Side-chain swaps in a minibinder against a peptidase M15A domain protein

The target is Peptidase M15A C-terminal domain-containing protein.

Target sequence: MLNKYFKRKEFACRCGCGTSTVDAELLQVVTDVREHFGVPVVITSGHRCSNHNRRVGGAASSMHMTGKAADIKVSGVLPSTVATYLEEKYPSQYGIGRYNSFTHIDVRDGKARWRG

Starting binder sequence: MSAKEMKRELKRKLRQIARLIKQLRKTDDARESRRLFRELDGVVAEAQQLAFRLGDPKFEKKVDKAMEIMLDLLDRVYALEERERRRRRRASQ

Predicted complex (target, then binder):
Amino acid sequence: MLNKYFKRKEFACRCGCGTSTVDAELLQVVTDVREHFGVPVVITSGHRCSNHNRRVGGAASSMHMTGKAADIKVSGVLPSTVATYLEEKYPSQYGIGRYNSFTHIDVRDGKARWRG
Amino acid sequence: MSAKEMKRELKRKLRQIARLIKQLRKTDDARESRRLFRELDGVVAEAQQLAFRLGDPKFEKKVDKAMEIMLDLLDRVYALEERERRRRRRASQ
């Protein structure tokens, strides 16, 4: 277990290579989400290894490749509610992307907000 | 809506998701890929709500699998958009 809520494998690259880089700051942010809502947080997309990123045509600078990004959903909670919480808690930090079925969070230097 | 009606509607949305995934895999235009992704994301969100209300693990697994595929395709959308940006930079030089 990475901590009391998350196993490393939950962030593993979906290609099956077994790599599962998770930045400590990202882990803390998704842990804050888990504690705030009190229900399971699903890491729908976490780490993406270089081979998988290249194969799916992902950008070379993807925050998922360094374990600094996660696409998450929170059981029974709308993605918009998750995004609003993150924006309020981290008003001057991080990348937060609003999607209809999930919420993107990354621990970039700086601030980014978008609707995907 | 009854459980029977929700199940019928969810099956309809899963068929729609399958069609959108197929279209998105074929698209090589950045703008069209983003449009298709947004449509797909909206339908997946609706399917998630129905699967959650039904509480049937079989449907929840089908929607989760669809979402995994969708997120791989989002990576492709980003790549097509990056390729288009590179094309524009070269054209401006």

Nothing here is measured at the bench: every structure and every effect on binding is a model's prediction.

How does the Glu68Lys variant bind compared with the starting design? Result: it is predicted to bind far more weakly. Glu68, on the binder's third helix, rests against target Arg14. With lysine there, the model finds no reliable placement for the binder. A likely reason is that the swap brings a positive charge up to a positively charged arginine. Glu68 stays.

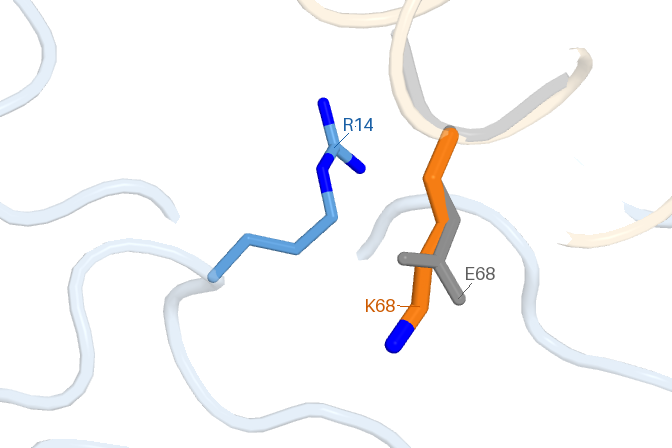
Glu68Lys superimposed on the earlier pose beside target Arg14, with the old side chain gray, the new one orange and target residues blue. Each close-up shows one of several predicted models, with close polar atoms joined by dashes; only those that persist from model to model count as bonds in the text.

Does Lys58Arg make this binder stickier to the target? Result: yes, it is predicted to be stickier. Position 58 lies on the binder's third helix, and neither lysine nor arginine keeps a lasting contact with the target, so the contacts do not explain the gain. Arg58 is carried forward in the best design so far.

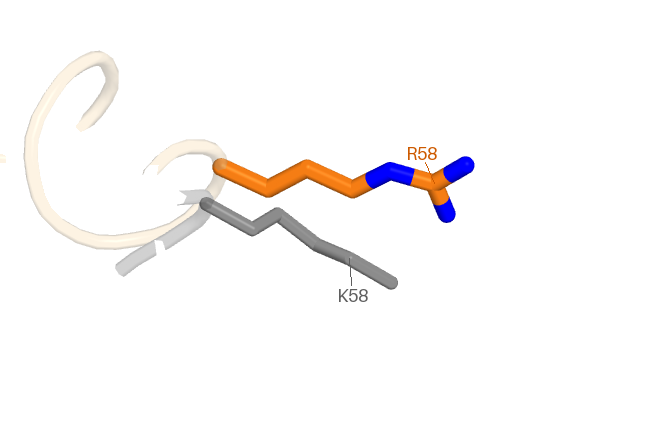
Lys58Arg, with no target residue near enough to draw.

Is Leu71His a gain, a loss or neutral for binding? Result: neutral, as modelled. Leu71, on the binder's third helix, sits against target Thr44, Asp71 and Phe102. Histidine keeps those neighbors, reaches target Ser45, and hydrogen bonds to Thr44 and Asp71, while binder Met67 loses touch with target Lys73. The new bonds may only repay the cost of taking a polar ring out of water. Leu71 stays.

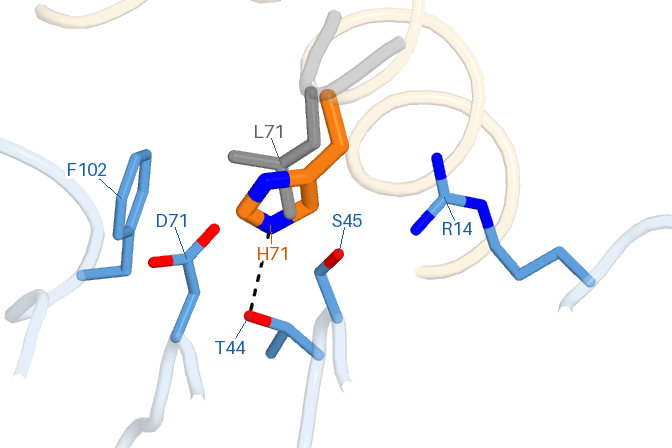
Leu71His among target Arg14, Thr44, Ser45, Asp71 and Phe102.

Does the Met70Thr variant show enhanced affinity over the best design so far? Result: no, predicted affinity is greatly diminished. Met70, on the binder's third helix, lies against target Phe102. With threonine, the binder docks differently and this residue meets target Ala24. A long, flexible, nonpolar side chain probably covers the aromatic ring in a way that a short, polar one cannot. Met70 is retained.

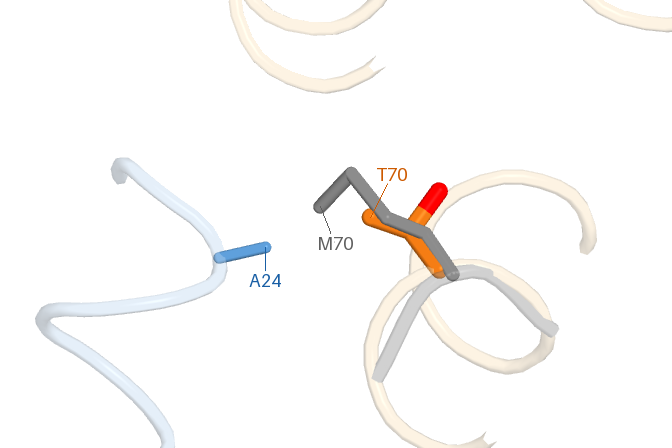
Met70Thr with the two binders superimposed, showing target Ala24.

Could Asp64Ala boost the binder's hold on the target? Result: no, binding is expected to stay level. Asp64, on the binder's third helix, forms a salt bridge with target Lys73. Alanine has no lasting contact, though binder Gln48 now touches that lysine. The bridge may be worth little, as is common for charge pairs exposed to water. The swap is not kept.

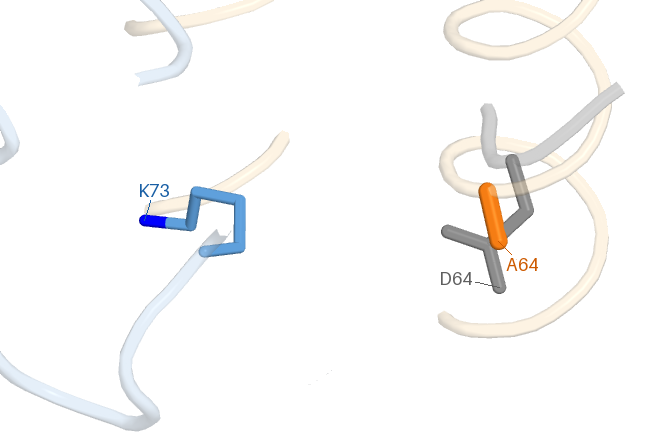
Asp64Ala beside target Lys73.

How does the Gln48Thr variant bind compared with the best design so far? Result: much more weakly, by prediction. Gln48, on the binder's second helix, leans on target Ser101, and with threonine the model cannot settle on a trustworthy pose. Threonine may lack the reach, and its branching near the backbone suits a helix less well, but there are no new contacts to check this against. Gln48 stays.

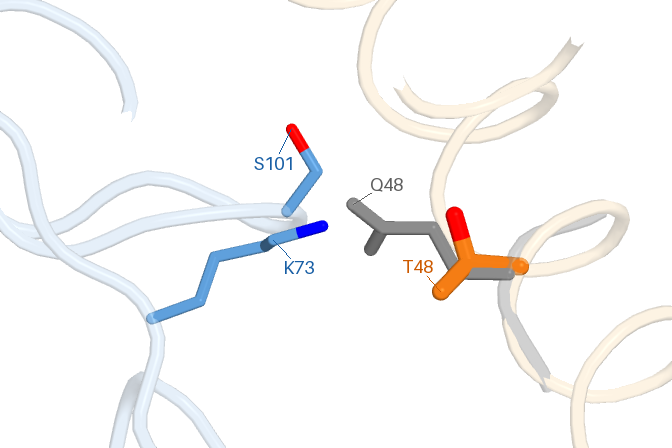
Gln48Thr superimposed on the earlier pose, with target Lys73 and Ser101.

Does Glu68Trp make the binder stickier? Result: yes, stickier in the model. In the best design so far, binder Glu68 forms a salt bridge with target Arg14. Tryptophan gives up the charge pairing but lies against both Arg14 and target Thr44. Nearby, binder Leu71 reaches target Ser45, and binder Asp72 gains a salt bridge with target Arg48 and contact with target His52.

An aromatic face can interact favorably with arginine's flat, positive end, which would explain why tryptophan suits a place where lysine does not. Trp68 joins Arg58 in the best design so far.

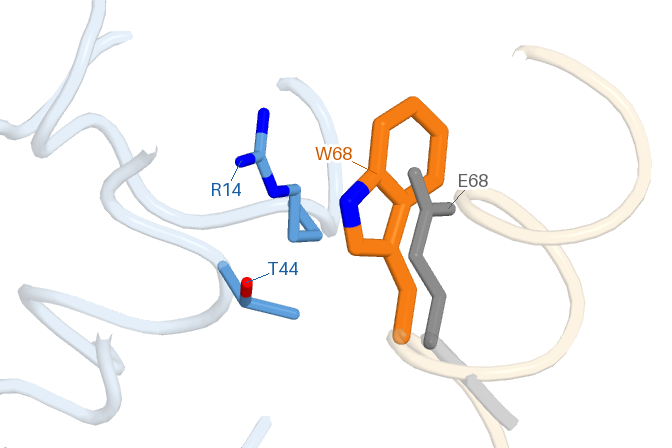
Glu68Trp with target Arg14 and Thr44.

Is Tyr78Glu/Ala79Gly a gain, a loss or neutral? Result: a predicted gain. On the binder's third helix, Tyr78 hydrogen bonds to target Tyr99 and Trp114, whereas Glu78 only grazes target Ala59 and Tyr99. Binder Ala79 brushes target Gly57 and Ala59, and Gly79 brushes these and Gly58. Further along, binder Glu82 now settles against target Ala59 and hydrogen bonds to the backbone of target Ala60.

In exchange, binder Trp68 leaves target Thr44, binder Asp75 loses a hydrogen bond to target Ser62, and binder Arg76 leaves target Gly57. Smaller side chains may let this end of the helix fit the target's loop better, but neither swap can take the credit alone. Both are carried forward.

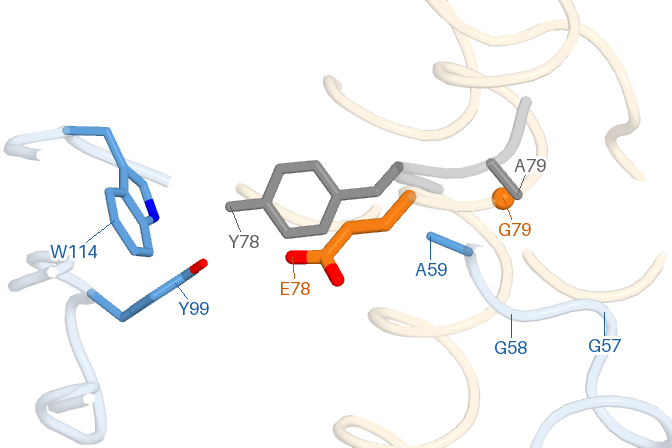
Tyr78Glu/Ala79Gly with target Gly57, Gly58, Ala59, Tyr99 and Trp114.

Does the Asp41Asn variant show enhanced affinity over the best design so far? Result: no, computed affinity is sharply diminished. Asp41, on the binder's second helix, sits against target Tyr99 and Asn100 and hydrogen bonds to the backbone of Asn100 and Ser101, as well as to the serine's side chain. With asparagine the binder adopts another pose, in which this residue bonds to target Asp23 and the backbone of target Ala24.

The two side chains are almost the same size, so the loop probably needs the charged carboxylate, whose oxygens can both accept hydrogen bonds. Asp41 stays.

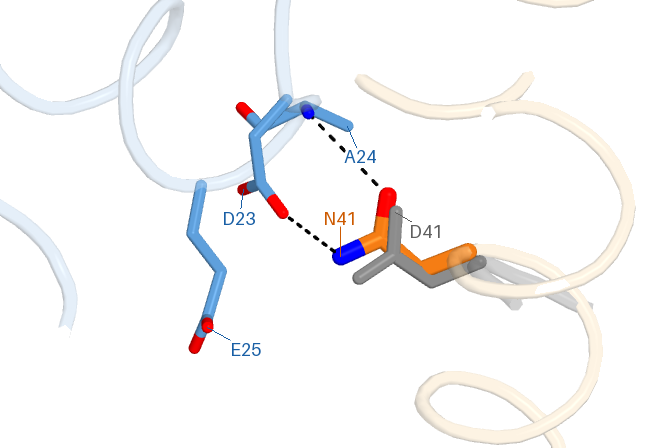
Asp41Asn with the two binders superimposed, showing target Asp23, Ala24 and Glu25.

Could Phe37Met strengthen binding? Result: no, predicted binding stays about level. Phe37, on the binder's second helix, rests on target Tyr99. Methionine does not hold that contact, while binder Leu74 gains one with target Phe102. Either the contact between the rings contributes little or the new packing offsets its loss. Phe37 remains.

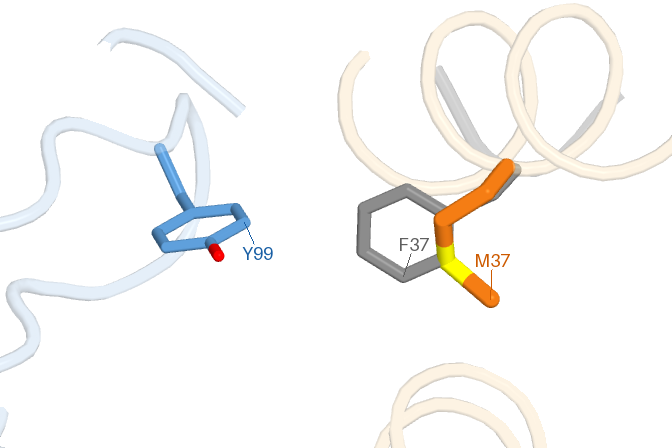
Phe37Met beside target Tyr99.

How does the Phe52Tyr variant compare with the best design so far? Result: it is predicted to bind about as tightly. Phe52, on the binder's second helix, only skims target Gly76, and tyrosine makes fuller contact with it. Glycine offers little surface to bury, which may be why the closer fit brings no clear benefit. The swap is set aside.

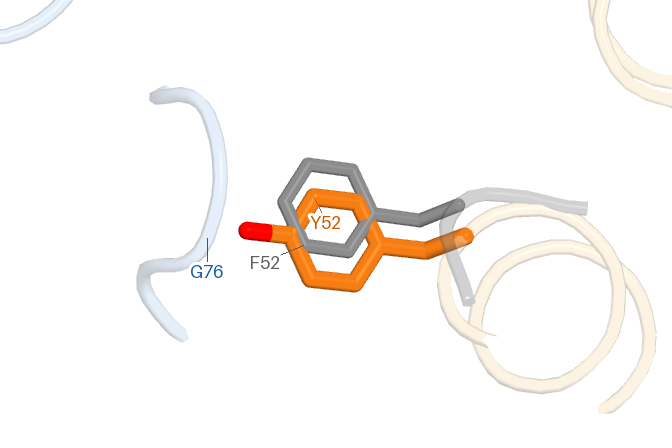
Phe52Tyr beside target Gly76.

Does Asp72Thr make the binder stickier? Result: no, it is modelled as about equally sticky. Asp72, on the binder's third helix, forms a salt bridge with target Arg14, hydrogen bonds to target His52 and touches target Val56. Threonine loses His52, keeps Val56 and hydrogen bonds to Arg14. That arginine also gains a salt bridge with binder Asp75 and a backbone hydrogen bond involving binder Leu71, so neighbors appear to make up for the missing charge. Asp72 stays.

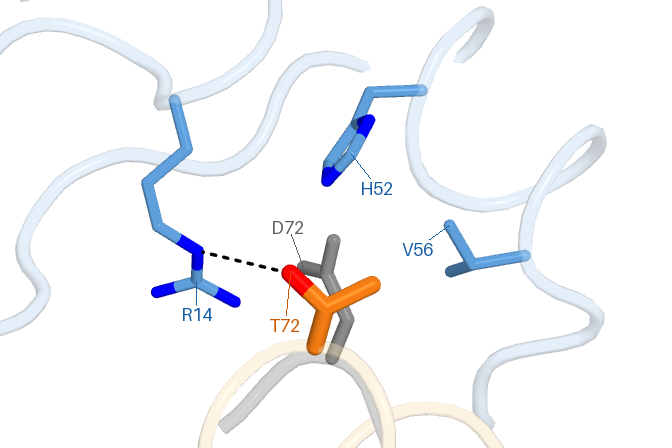
Asp72Thr with target Arg14, His52 and Val56.

Is Asp64Thr a gain, a loss or neutral? Result: neutral, by prediction. Binder Asp64 again gives up its salt bridge with target Lys73, and threonine finds no stable partner. As with alanine, the outcome suggests that the bridge is dispensable. Asp64 is left in place.

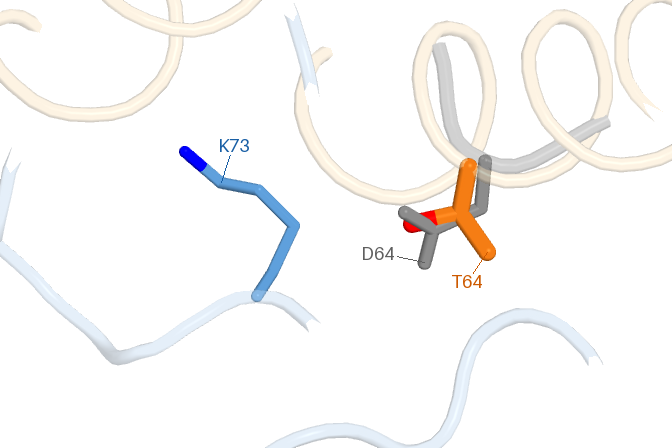
Asp64Thr beside target Lys73.

Does the Lys22Arg/Phe52Glu variant show enhanced affinity? Result: no, predicted affinity is comparable. Position 22, on the binder's first helix, has no lasting target contact with either side chain. At binder position 52, a faint touch on target Gly76 becomes a faint touch on target Lys73. Binder Asp64 loses its bridge to that lysine, binder Gln48 gains contact with it, and binder Leu74 meets target Phe102. Both swaps seem peripheral, although opposing effects could cancel. Neither is kept.

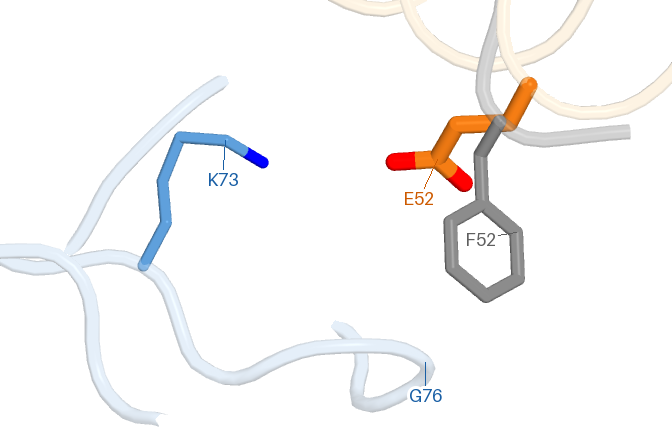
Phe52Glu with target Lys73 and Gly76.

Could Gly79Tyr boost the binder's grip? Result: no, it is expected to reduce binding. Binder Gly79 lightly touches the target loop from Gly57 to Ala59. Tyrosine presses against Gly57, but binder Glu82 loses both its contact with target Ala59 and its hydrogen bond to the backbone of target Ala60. The bulky ring plausibly holds the helix away from the loop. Gly79 stays.

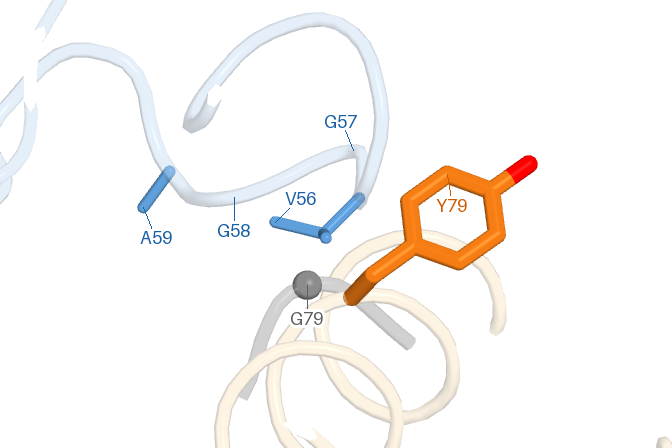
Gly79Tyr with target Val56, Gly57, Gly58 and Ala59.

How does the Gly79Asp variant bind compared with the best design so far? Result: more weakly, the model predicts. Of the three target loop residues that glycine brushes, aspartate grazes only Gly57. Binder Asp75 trades packing against target Arg48 for target Val56, and binder Glu82 again loses its hold on target Ala59 and Ala60. Since an aromatic and an acidic side chain cost the same Glu82 contacts, lack of room is a likely common cause. Gly79 is retained.

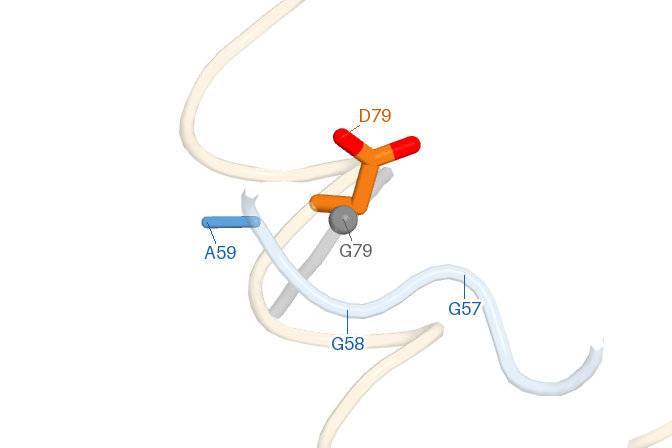
Gly79Asp with target Gly57, Gly58 and Ala59.

The best design overall carries Lys58Arg/Glu68Trp/Tyr78Glu/Ala79Gly. It is predicted to bind far better than the starting design, and its interface is modelled with confidence.

Final binder sequence: MSAKEMKRELKRKLRQIARLIKQLRKTDDARESRRLFRELDGVVAEAQQLAFRLGDPRFEKKVDKAMWIMLDLLDRVEGLEERERRRRRRASQ

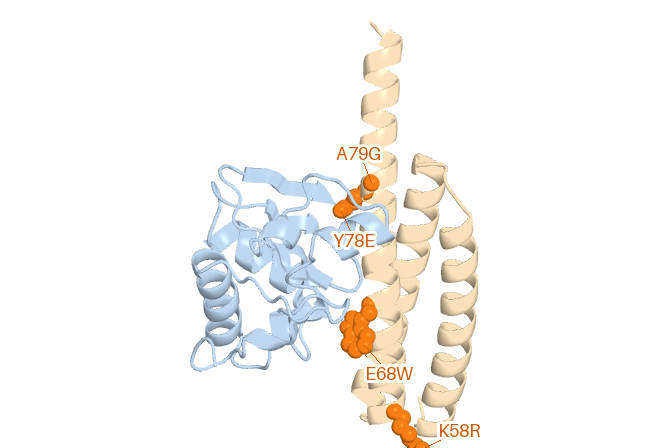
The whole final complex, with the target pale blue, the binder pale orange and the side chains that differ from the start as orange spheres.

What, then, does this target want from a binder? The predictions favor two helices that meet the target stretch from Tyr99 to Phe102. On the binder's second helix, they favor aspartate at 41, bonding to target Asn100 and Ser101, and the long, polar glutamine at 48, reaching Ser101. On the third, they favor nonpolar methionine at 70 against target Phe102. Binder Met67, Leu71 and Leu74 complete this patch, with histidine tolerated at 71.

Along the same helix, the predictions favor tryptophan at 68 against target Arg14, while binder Asp72 and Asp75 pair with target Arg14 and Arg48, respectively. Threonine serves about as well at 72. Glutamate at 78 together with glycine at 79 is preferred, apparently letting binder Glu82 reach the backbone of target Ala60. Arginine at binder position 58 helps for reasons the contacts do not reveal, and the swaps tried at 37, 52 and 64 make little difference.

The swaps to avoid, by these predictions, are lysine at 68, asparagine at 41, and threonine at 48 or 70, all of which cost heavily, along with tyrosine or aspartate at 79, where the target's loop appears to leave little room.